The starting design was a 68-residue minibinder set against a bacterial thioesterase of the PaaI family. The structures and the effects on binding described here were all computed, and none has been tested by experiment.

Target sequence: MEELDSRYERIIRLRSDPSTFYALLGMRVEKLEEGRSCMALPVEKKHLNAGGVVHGGALASLADAAIAAALATLMDLQRESMITVEMKINYLAPVREGLVRAEGEVIQKGKSIAVGEACLYDAGGKMVAKATATFMIRQRA

Starting binder sequence: SLLDRLSDEQKERVFERANRRWLEAGGKPPAADGLAYLNVRGVVYVFPLDALDPDNPEDAIVLEAYRR

The two are predicted to dock like this:
Amino acid sequence: MEELDSRYERIIRLRSDPSTFYALLGMRVEKLEEGRSCMALPVEKKHLNAGGVVHGGALASLADAAIAAALATLMDLQRESMITVEMKINYLAPVREGLVRAEGEVIQKGKSIAVGEACLYDAGGKMVAKATATFMIRQRA
Amino acid sequence: SLLDRLSDEQKERVFERANRRWLEAGGKPPAADGLAYLNVRGVVYVFPLDALDPDNPEDAIVLEAYRR
């Protein structure tokens, strides 16, 4: 069995717990590396708005999760926690079915503040949304 | 390590097949204890262990490594 960094294991396990918001929406981690992530959301009927396209809230949730996962790869999760302070998202194209992938990346990380972005793609590789987010990093008690 | 028998490209193919099979099966997130990981030059690929095909020689190597 290949040795896994405990940060990456914790990131993945927390996002795989069936009682979480990640499981509620059906998000999964596909890839992790230093300061980067890829998360996927298989499209289901529950994600669609009244017009038959994936709800902006589902895309925003995926973007936030992807940036947070990327940031988590740079943190000591036993000593530090994060919260989203702000996120802006632009919806660039509709998604009706298939899969959405979010590629998250930390742009800048200080001691207390991090900035990241996510690009979201449909199954064909078309960018369907782009987000930027600011996170606050706090020490655990 | 059994996983050392796979090249980087073979590991990526294992991930891509598993990810495709997972999506075709309805895309539900696997439980944490049902996951496999493959490291390719510092990129950790994550996929369901039960999406591997024991009849595929590359997948079989990963399955054996995880069942030890």
């Amino acid at each position: 069995m290949e040795e896994l960094d405990s940060r990456y294991e914790r990131i993945i396990r927390l996002r795989s717990d069936p009682s979480t918001f990640y499981a509620l929406l059906g998000m999964r981690v596909e890839k992790l590396e230093e300061g980067r992530s890829c998360m996927a959301l298989p499209v289901e009927k529950k994600h669609l708005n009244a017009g038959g396209v994936v709800h902006g809230g589902a895309l925003a949730s995926l973007a936030d999760a992807a940036i947070a996962a990327a940031l988590a790869t740079l943190m000591d999760l036993q000593r530090e926690s994060m919260i989203t302070v702000e996120m802006k998202i632009n919806y660039l194209a509709p998604v009706r079915e298939g899969l959405v992938r979010a590629e998250g990346e930390v742009i800048q990380k200080g001691k207390s503040i991090a900035v990241g972005e996510a690009c979201l793609y449909d199954a064909g590789g078309k960018m369907v949304a782009k987000a930027t987010a600011t996170f606050m990093i706090r020490q655990r008690a | 390590s059994l996983l050392d028998r796979l090249s980087d490209e073979q590991k990526e193919r294992v991930f891509e097949r598993a990810n495709r099979r997972w999506l075709e099966a309805g895309g539900k997130p696997p439980a944490a204890d049902g996951l496999a990981y493959l490291n390719v030059r510092g990129v950790v690929y994550v996929f369901p262990l039960d999406a591997l095909d024991p009849d595929n020689p590359e997948d079989a190597i990963v399955l054996e490594a995880y069942r030890r």

The binder's second strand ran alongside a target strand, with V44 and V46 making backbone hydrogen bonds to target L32 and E30. Their side chains, together with binder Y37, lay against a largely nonpolar patch formed by target L4, Y8, I12 and V29. The binder's first helix crossed the target's sheet, where F15 rested on target E30, N19 hydrogen-bonded to target R28 and E30, and W22 and L23 together covered target R28, P42 and L99. In the loop that followed, binder A32 touched target R13.

The first variant, Y37R on the binder's first strand, was expected to enhance affinity. Like the tyrosine, the arginine lay against target L4 and I12, but it also formed a salt bridge with target E9. A long side chain with a charged tip can serve both purposes, which probably outweighed its closeness to the positive target R13. Binder D33 also picked up a salt bridge to that arginine. This design became the reference, the best so far, on which further changes were made.

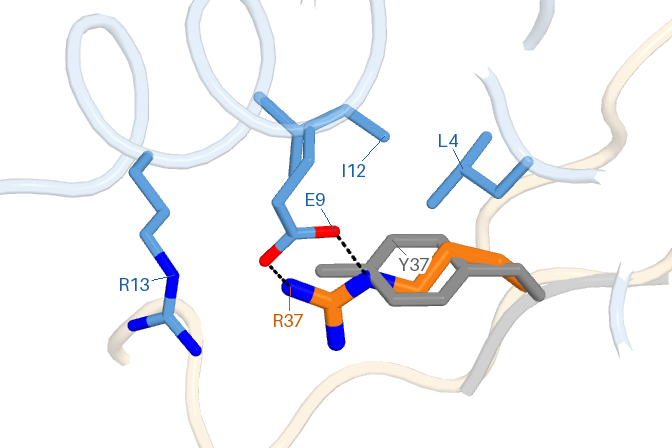
Y37R with target L4, E9, I12 and R13, showing the old side chain in gray, the new one in orange and the target's residues in blue. Dashes in these pictures mark polar contacts in a single prediction; the text follows the consensus of the predictions, so the two can differ.

N19T, in the first helix, was inferior by the score. Threonine kept the hydrogen bond to target R28, although binder P29 lost its contact with that residue. A β-branched side chain is not ideal in a helix, but the contacts offered no firm explanation.

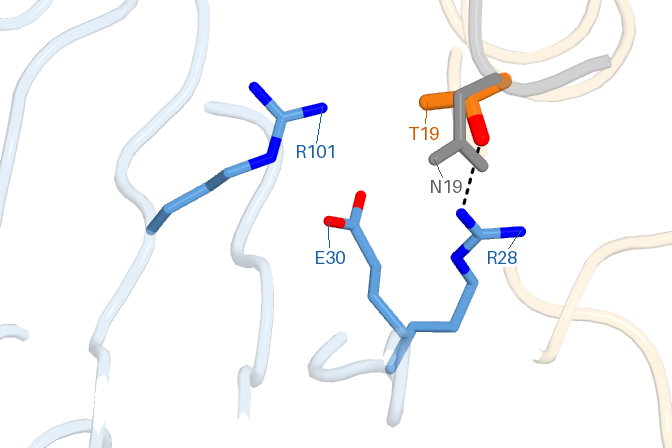
N19T with target R28, E30 and R101.

One turn earlier in that helix, F15W was expected to reduce affinity. Phenylalanine had lain across target E30 and K31, whereas tryptophan touched only K31. Binder N19 and V46 also lost their hydrogen bonds to target R28, suggesting that the larger ring disturbed the fit around it.

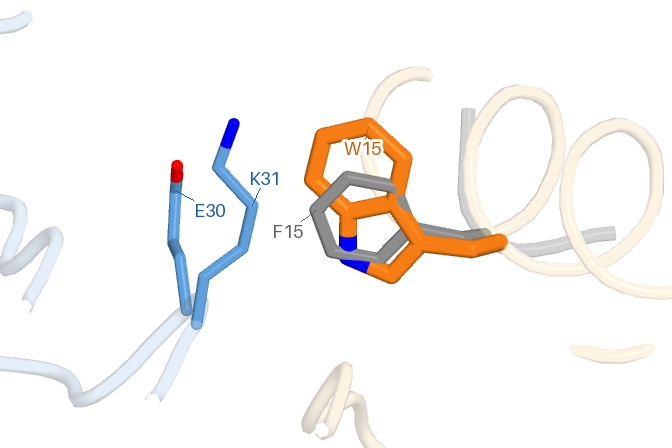
F15W with target E30 and K31.

The pair E16D/A32F proved superior by the score. Binder position 16, in the first helix, had no lasting contact with the target as either acid. In the loop, alanine had reached only target R13, but phenylalanine spread over target E9, I12 and R13, with a backbone hydrogen bond to target S16. The salt bridges from binder D33 and R37 disappeared, so covering this helical surface may have been worth more than exposed ion pairs. The ring was the likelier contributor, though neither change was tried alone. Both joined Y37R in the reference.

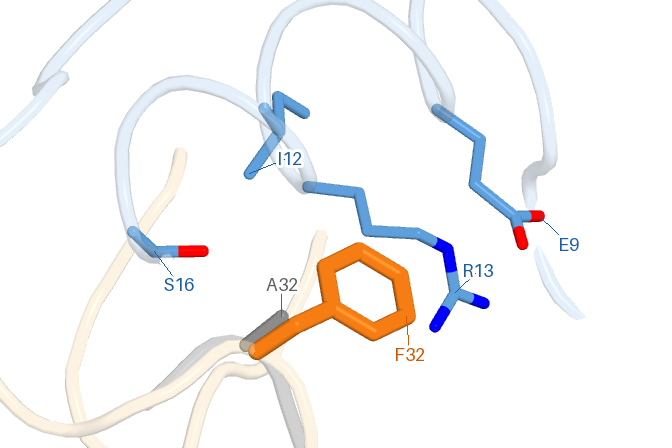
A32F with target E9, I12, R13 and S16.

With D33E, in the same loop, predicted affinity was essentially unchanged. The longer acid formed a salt bridge to target R13 where aspartate had no steady partner. Such a pair, competing with water, may yield little net benefit, and the reference kept its aspartate.

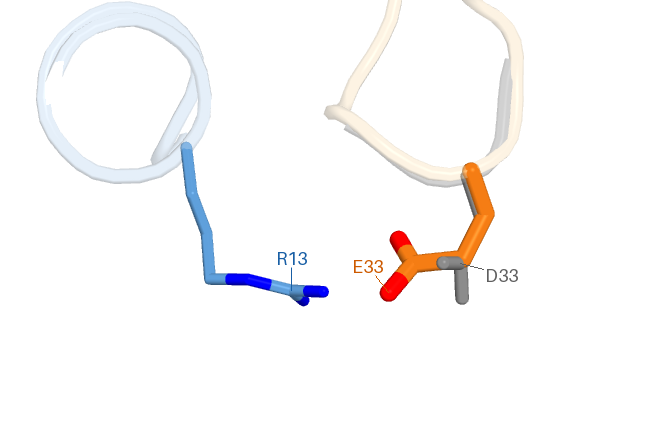
D33E with target R13.

The combination N19T/F32A/F47P scored as inferior to the reference. Returning binder position 32 to alanine gave up the contacts with target E9, I12 and S16, and the salt bridges from binder D33 and R37 came back without rescuing the design. That fitted a useful role for the ring. However, binder T19 also lacked the hydrogen bond to target R28, and proline at 47, which like phenylalanine only grazed that arginine, could have strained the second strand.

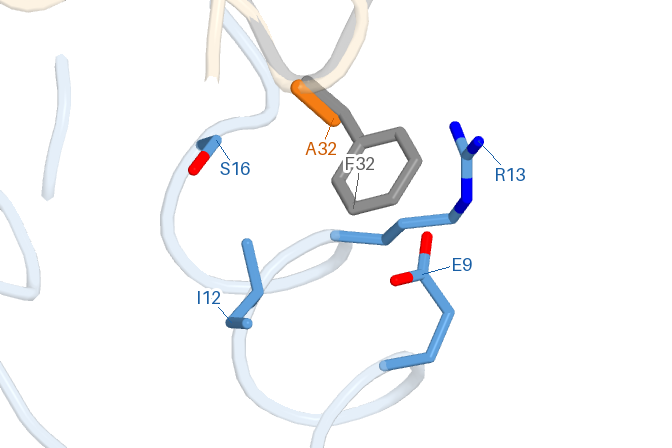
F32A with target E9, I12, R13 and S16.

For L2A/N19D/F32W, the expectation was reduced affinity. Tryptophan covered the same target E9, I12 and R13 as phenylalanine, but the hydrogen bond to target S16 was gone, as was the contact of binder R37 with target I12. Aspartate at binder position 19 traded the hydrogen bond to target R28 for a salt bridge with target R101, at the price of sitting near the negative target E30. At the binder's N-terminus, a backbone hydrogen bond to target E2 vanished with L2A. Any of these could have contributed.

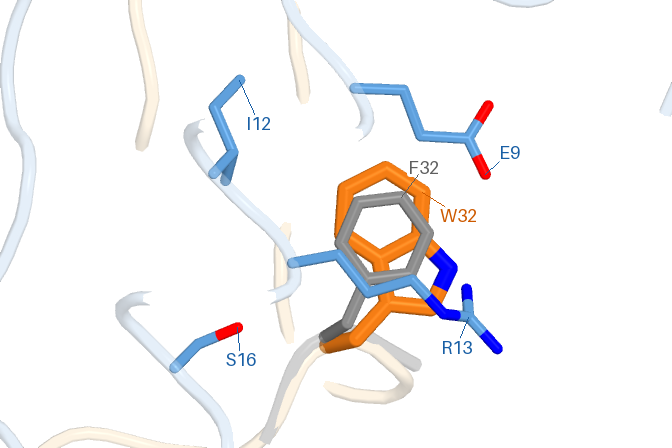
F32W with target E9, I12, R13 and S16.

A31Q/L35N/V46A was expected to reduce affinity sharply. Alanine at binder position 46 kept the backbone hydrogen bonds to target R28 and E30 but lost valine's side-chain packing against target I12, V29 and E30. It probably left a hollow in the middle of the interface, which strand pairing could not make up for. The other changes may have shared the blame: N35 put a polar group near target I12, and while Q31 gained contact with target P18, the adjacent binder F32 lost its bond to target S16.

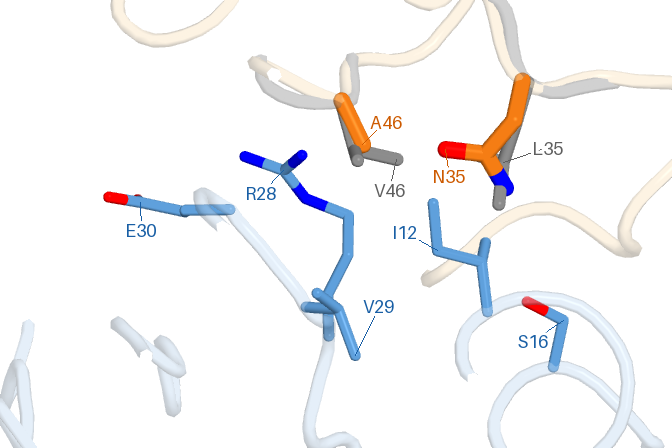
V46A and L35N with target I12, S16, R28, V29 and E30.

The variant L2V/N19D/R37M came out far inferior by the score. Binder D19 formed salt bridges with both target R28 and R101, yet again lay near target E30, whose repulsion may have offset them. Methionine at 37 touched target L4 and I12, where arginine had touched only I12. Meanwhile, the backbone bonds from binder positions 2 and 32 to target E2 and S16 were lost, along with some packing by the second strand. These shifts did not readily account for so large a drop.

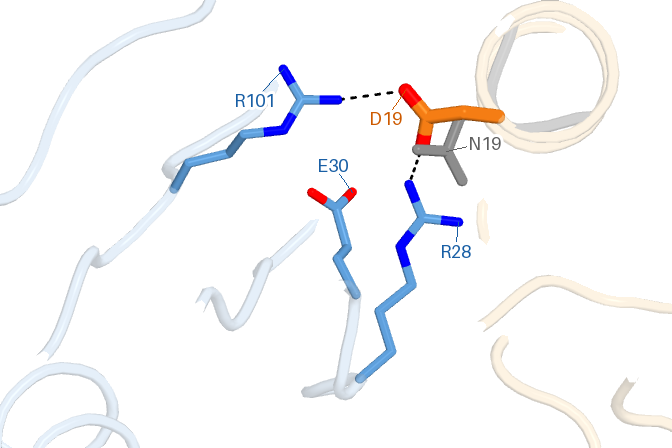
N19D with target R28, E30 and R101.

Changing the first helix by L23R lowered the expected affinity. Leucine had rested on the nonpolar target P42 and L99. Arginine kept L99 and formed a salt bridge with target E30, but it left P42 and approached the positive target R101. Binder W22 lost P42 as well, so the new ion pair seemed a poor exchange for a covered hydrophobic patch.

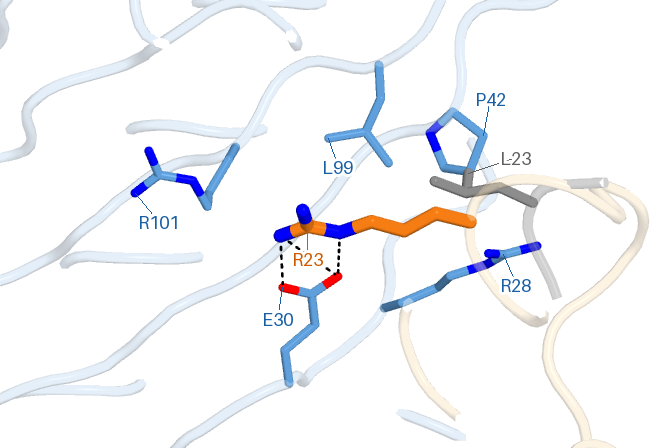
L23R with target R28, E30, P42, L99 and R101.

A large reduction in affinity was expected from V43F, on the second strand. Valine had fitted against target K31 and E33, while phenylalanine retained only E33. Binder V44 also lost contact with target R7, and binder R37 with target I12. Valine favors strands and is compact, and the bulky ring may have unsettled the way the two sheets met.

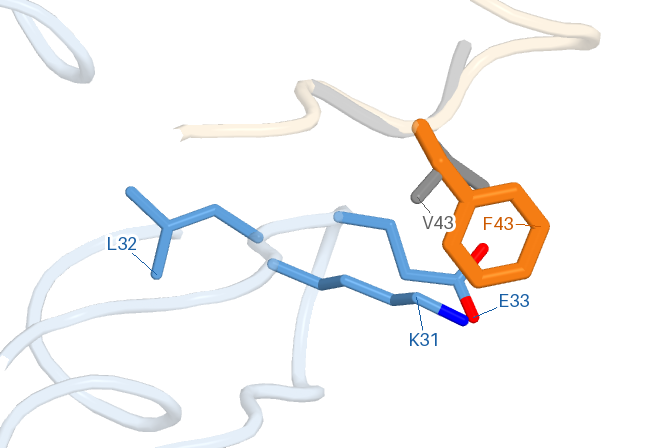
V43F with target K31, L32 and E33.

L23E was inferior to the reference by the score. It mirrored the arginine at this position, forming a salt bridge with target R101 while coming close to the like charge of target E30. It too held target L99 and gave up P42. With opposite charges flanking the site, either sign met some repulsion, and neutral leucine appeared to suit it better.

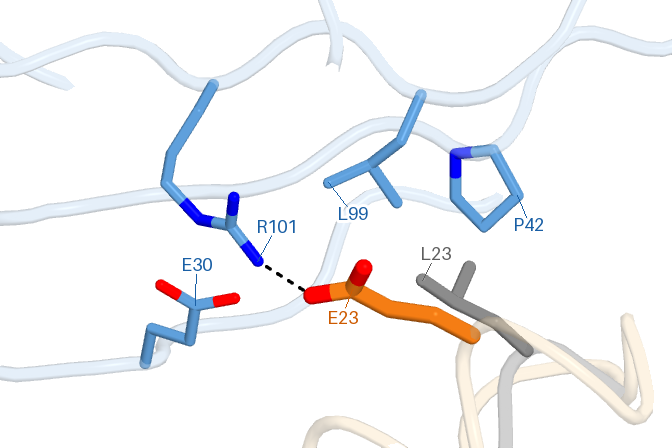
L23E with target E30, P42, L99 and R101.

The score could hardly distinguish N19T/A31P from the reference. Binder T19 only brushed target R28, E30 and R101, without asparagine's hydrogen bond, and proline at 31 stayed as marginal to target S16 and P18 as alanine had been. Since N19T alone had scored lower in an earlier reference, either proline compensated or the cost of threonine depended on its setting. Neither change was kept.

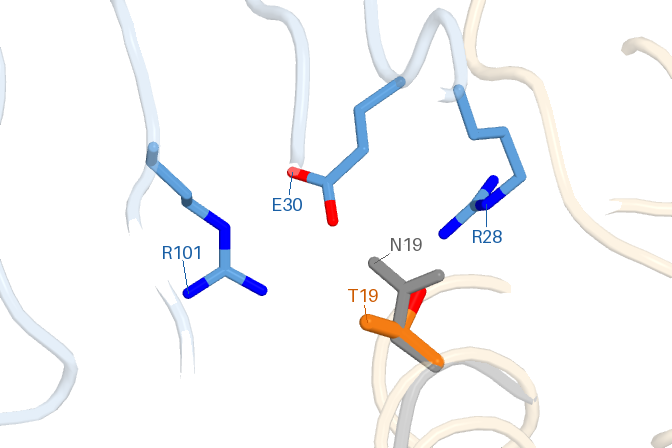
N19T with target R28, E30 and R101.

V46I/F47L/R67A was expected to enhance affinity. Isoleucine preserved valine's backbone bonds and its packing on target I12, V29 and E30, and extended that packing to target K31 and L32. One extra carbon on a strand-favoring side chain plausibly filled the space more completely. Binder position 47 still only skimmed target R28, and position 67, in the second helix, remained without a steady partner. Binder G42 also gained a backbone hydrogen bond to target R7. The contacts pointed to isoleucine without isolating it, and all three changes passed into the reference.

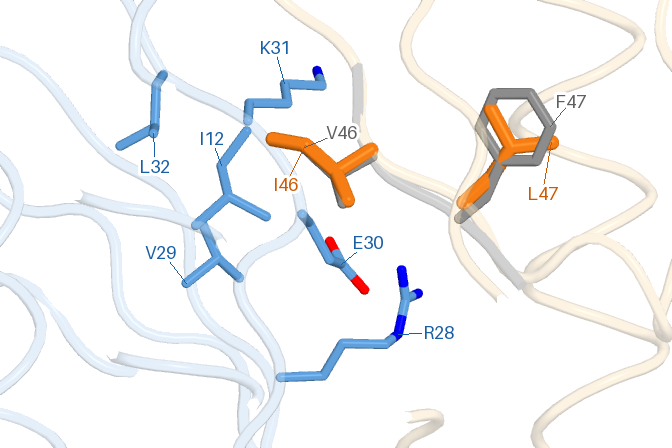
V46I and F47L with target I12, R28, V29, E30, K31 and L32.

By the score, A31Y/N39K/Y66I was greatly inferior. Tyrosine at 31 reached target P18, but the binder's loop seemed to shift, with P29 leaving target M27 and R28, and F32 leaving target E9. On the first strand, lysine at 39 lost asparagine's hydrogen bond to target D5 and made no salt bridge in its place. In the second helix, isoleucine at 66 lost tyrosine's contact with target L4. The binder thus held the target's N-terminal segment less well, though the costs could not be separated.

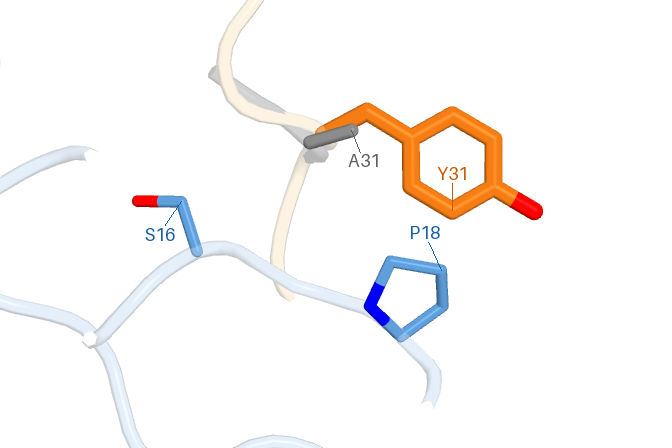
A31Y with target S16 and P18.

W22S/I46E brought a steep fall in expected affinity. Serine hydrogen-bonded to target R28, as did the backbone of nearby binder G26 and G27, but tryptophan's broad cover of target R28 and P42 was gone. Glutamate at 46 retained the backbone pairing with target E30 while losing its packing on target E30, K31 and L32. It also placed a charge against the nonpolar target I12 and V29, where shedding water would be costly. Either change could have done substantial harm.

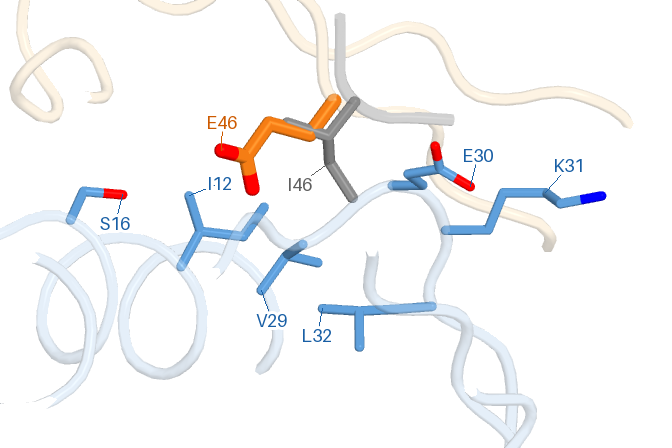
I46E with target I12, S16, V29, E30, K31 and L32.

The best design overall carried E16D/A32F/Y37R/V46I/F47L/R67A. It was far superior to the start by the score, and its interface was predicted with confidence.

Final binder sequence: SLLDRLSDEQKERVFDRANRRWLEAGGKPPAFDGLARLNVRGVVYILPLDALDPDNPEDAIVLEAYAR

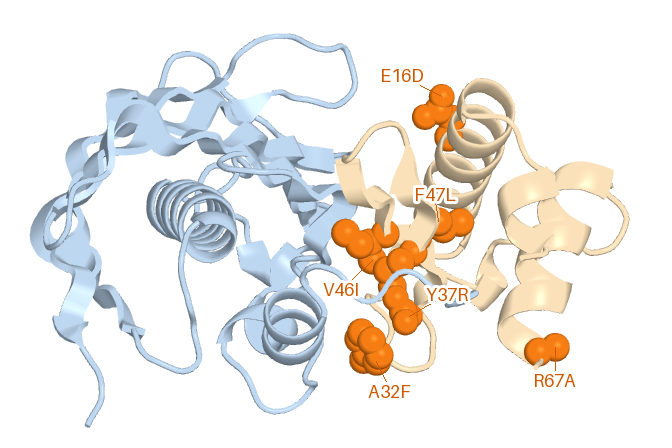
The final complex, with the target in pale blue, the binder in pale orange and the side chains that differ from the start as orange spheres.

For this target, the predictions favored a binder strand paired through positions 44 and 46 with target L32 and E30, and surrounded by well-fitted nonpolar side chains. The best designs had a branched hydrophobic residue at binder position 46, preferably isoleucine, a compact valine at 43, and phenylalanine at 32 over target E9, I12 and R13. Arginine was preferred to tyrosine at 37. Along the binder's first helix, the favored set was F15 on target E30 and K31, a neutral N19 beside target R28, and W22 and L23 over target P42 and L99. Binder N39 and Y66 were worth retaining against target D5 and L4, on less direct evidence. The predictions argued against larger rings at binder positions 15 and 43 and either charge at 23, and, from combined changes only, against an acid at 19 or a small or charged residue at 46. Above all, they discouraged giving up close packing to gain a salt bridge.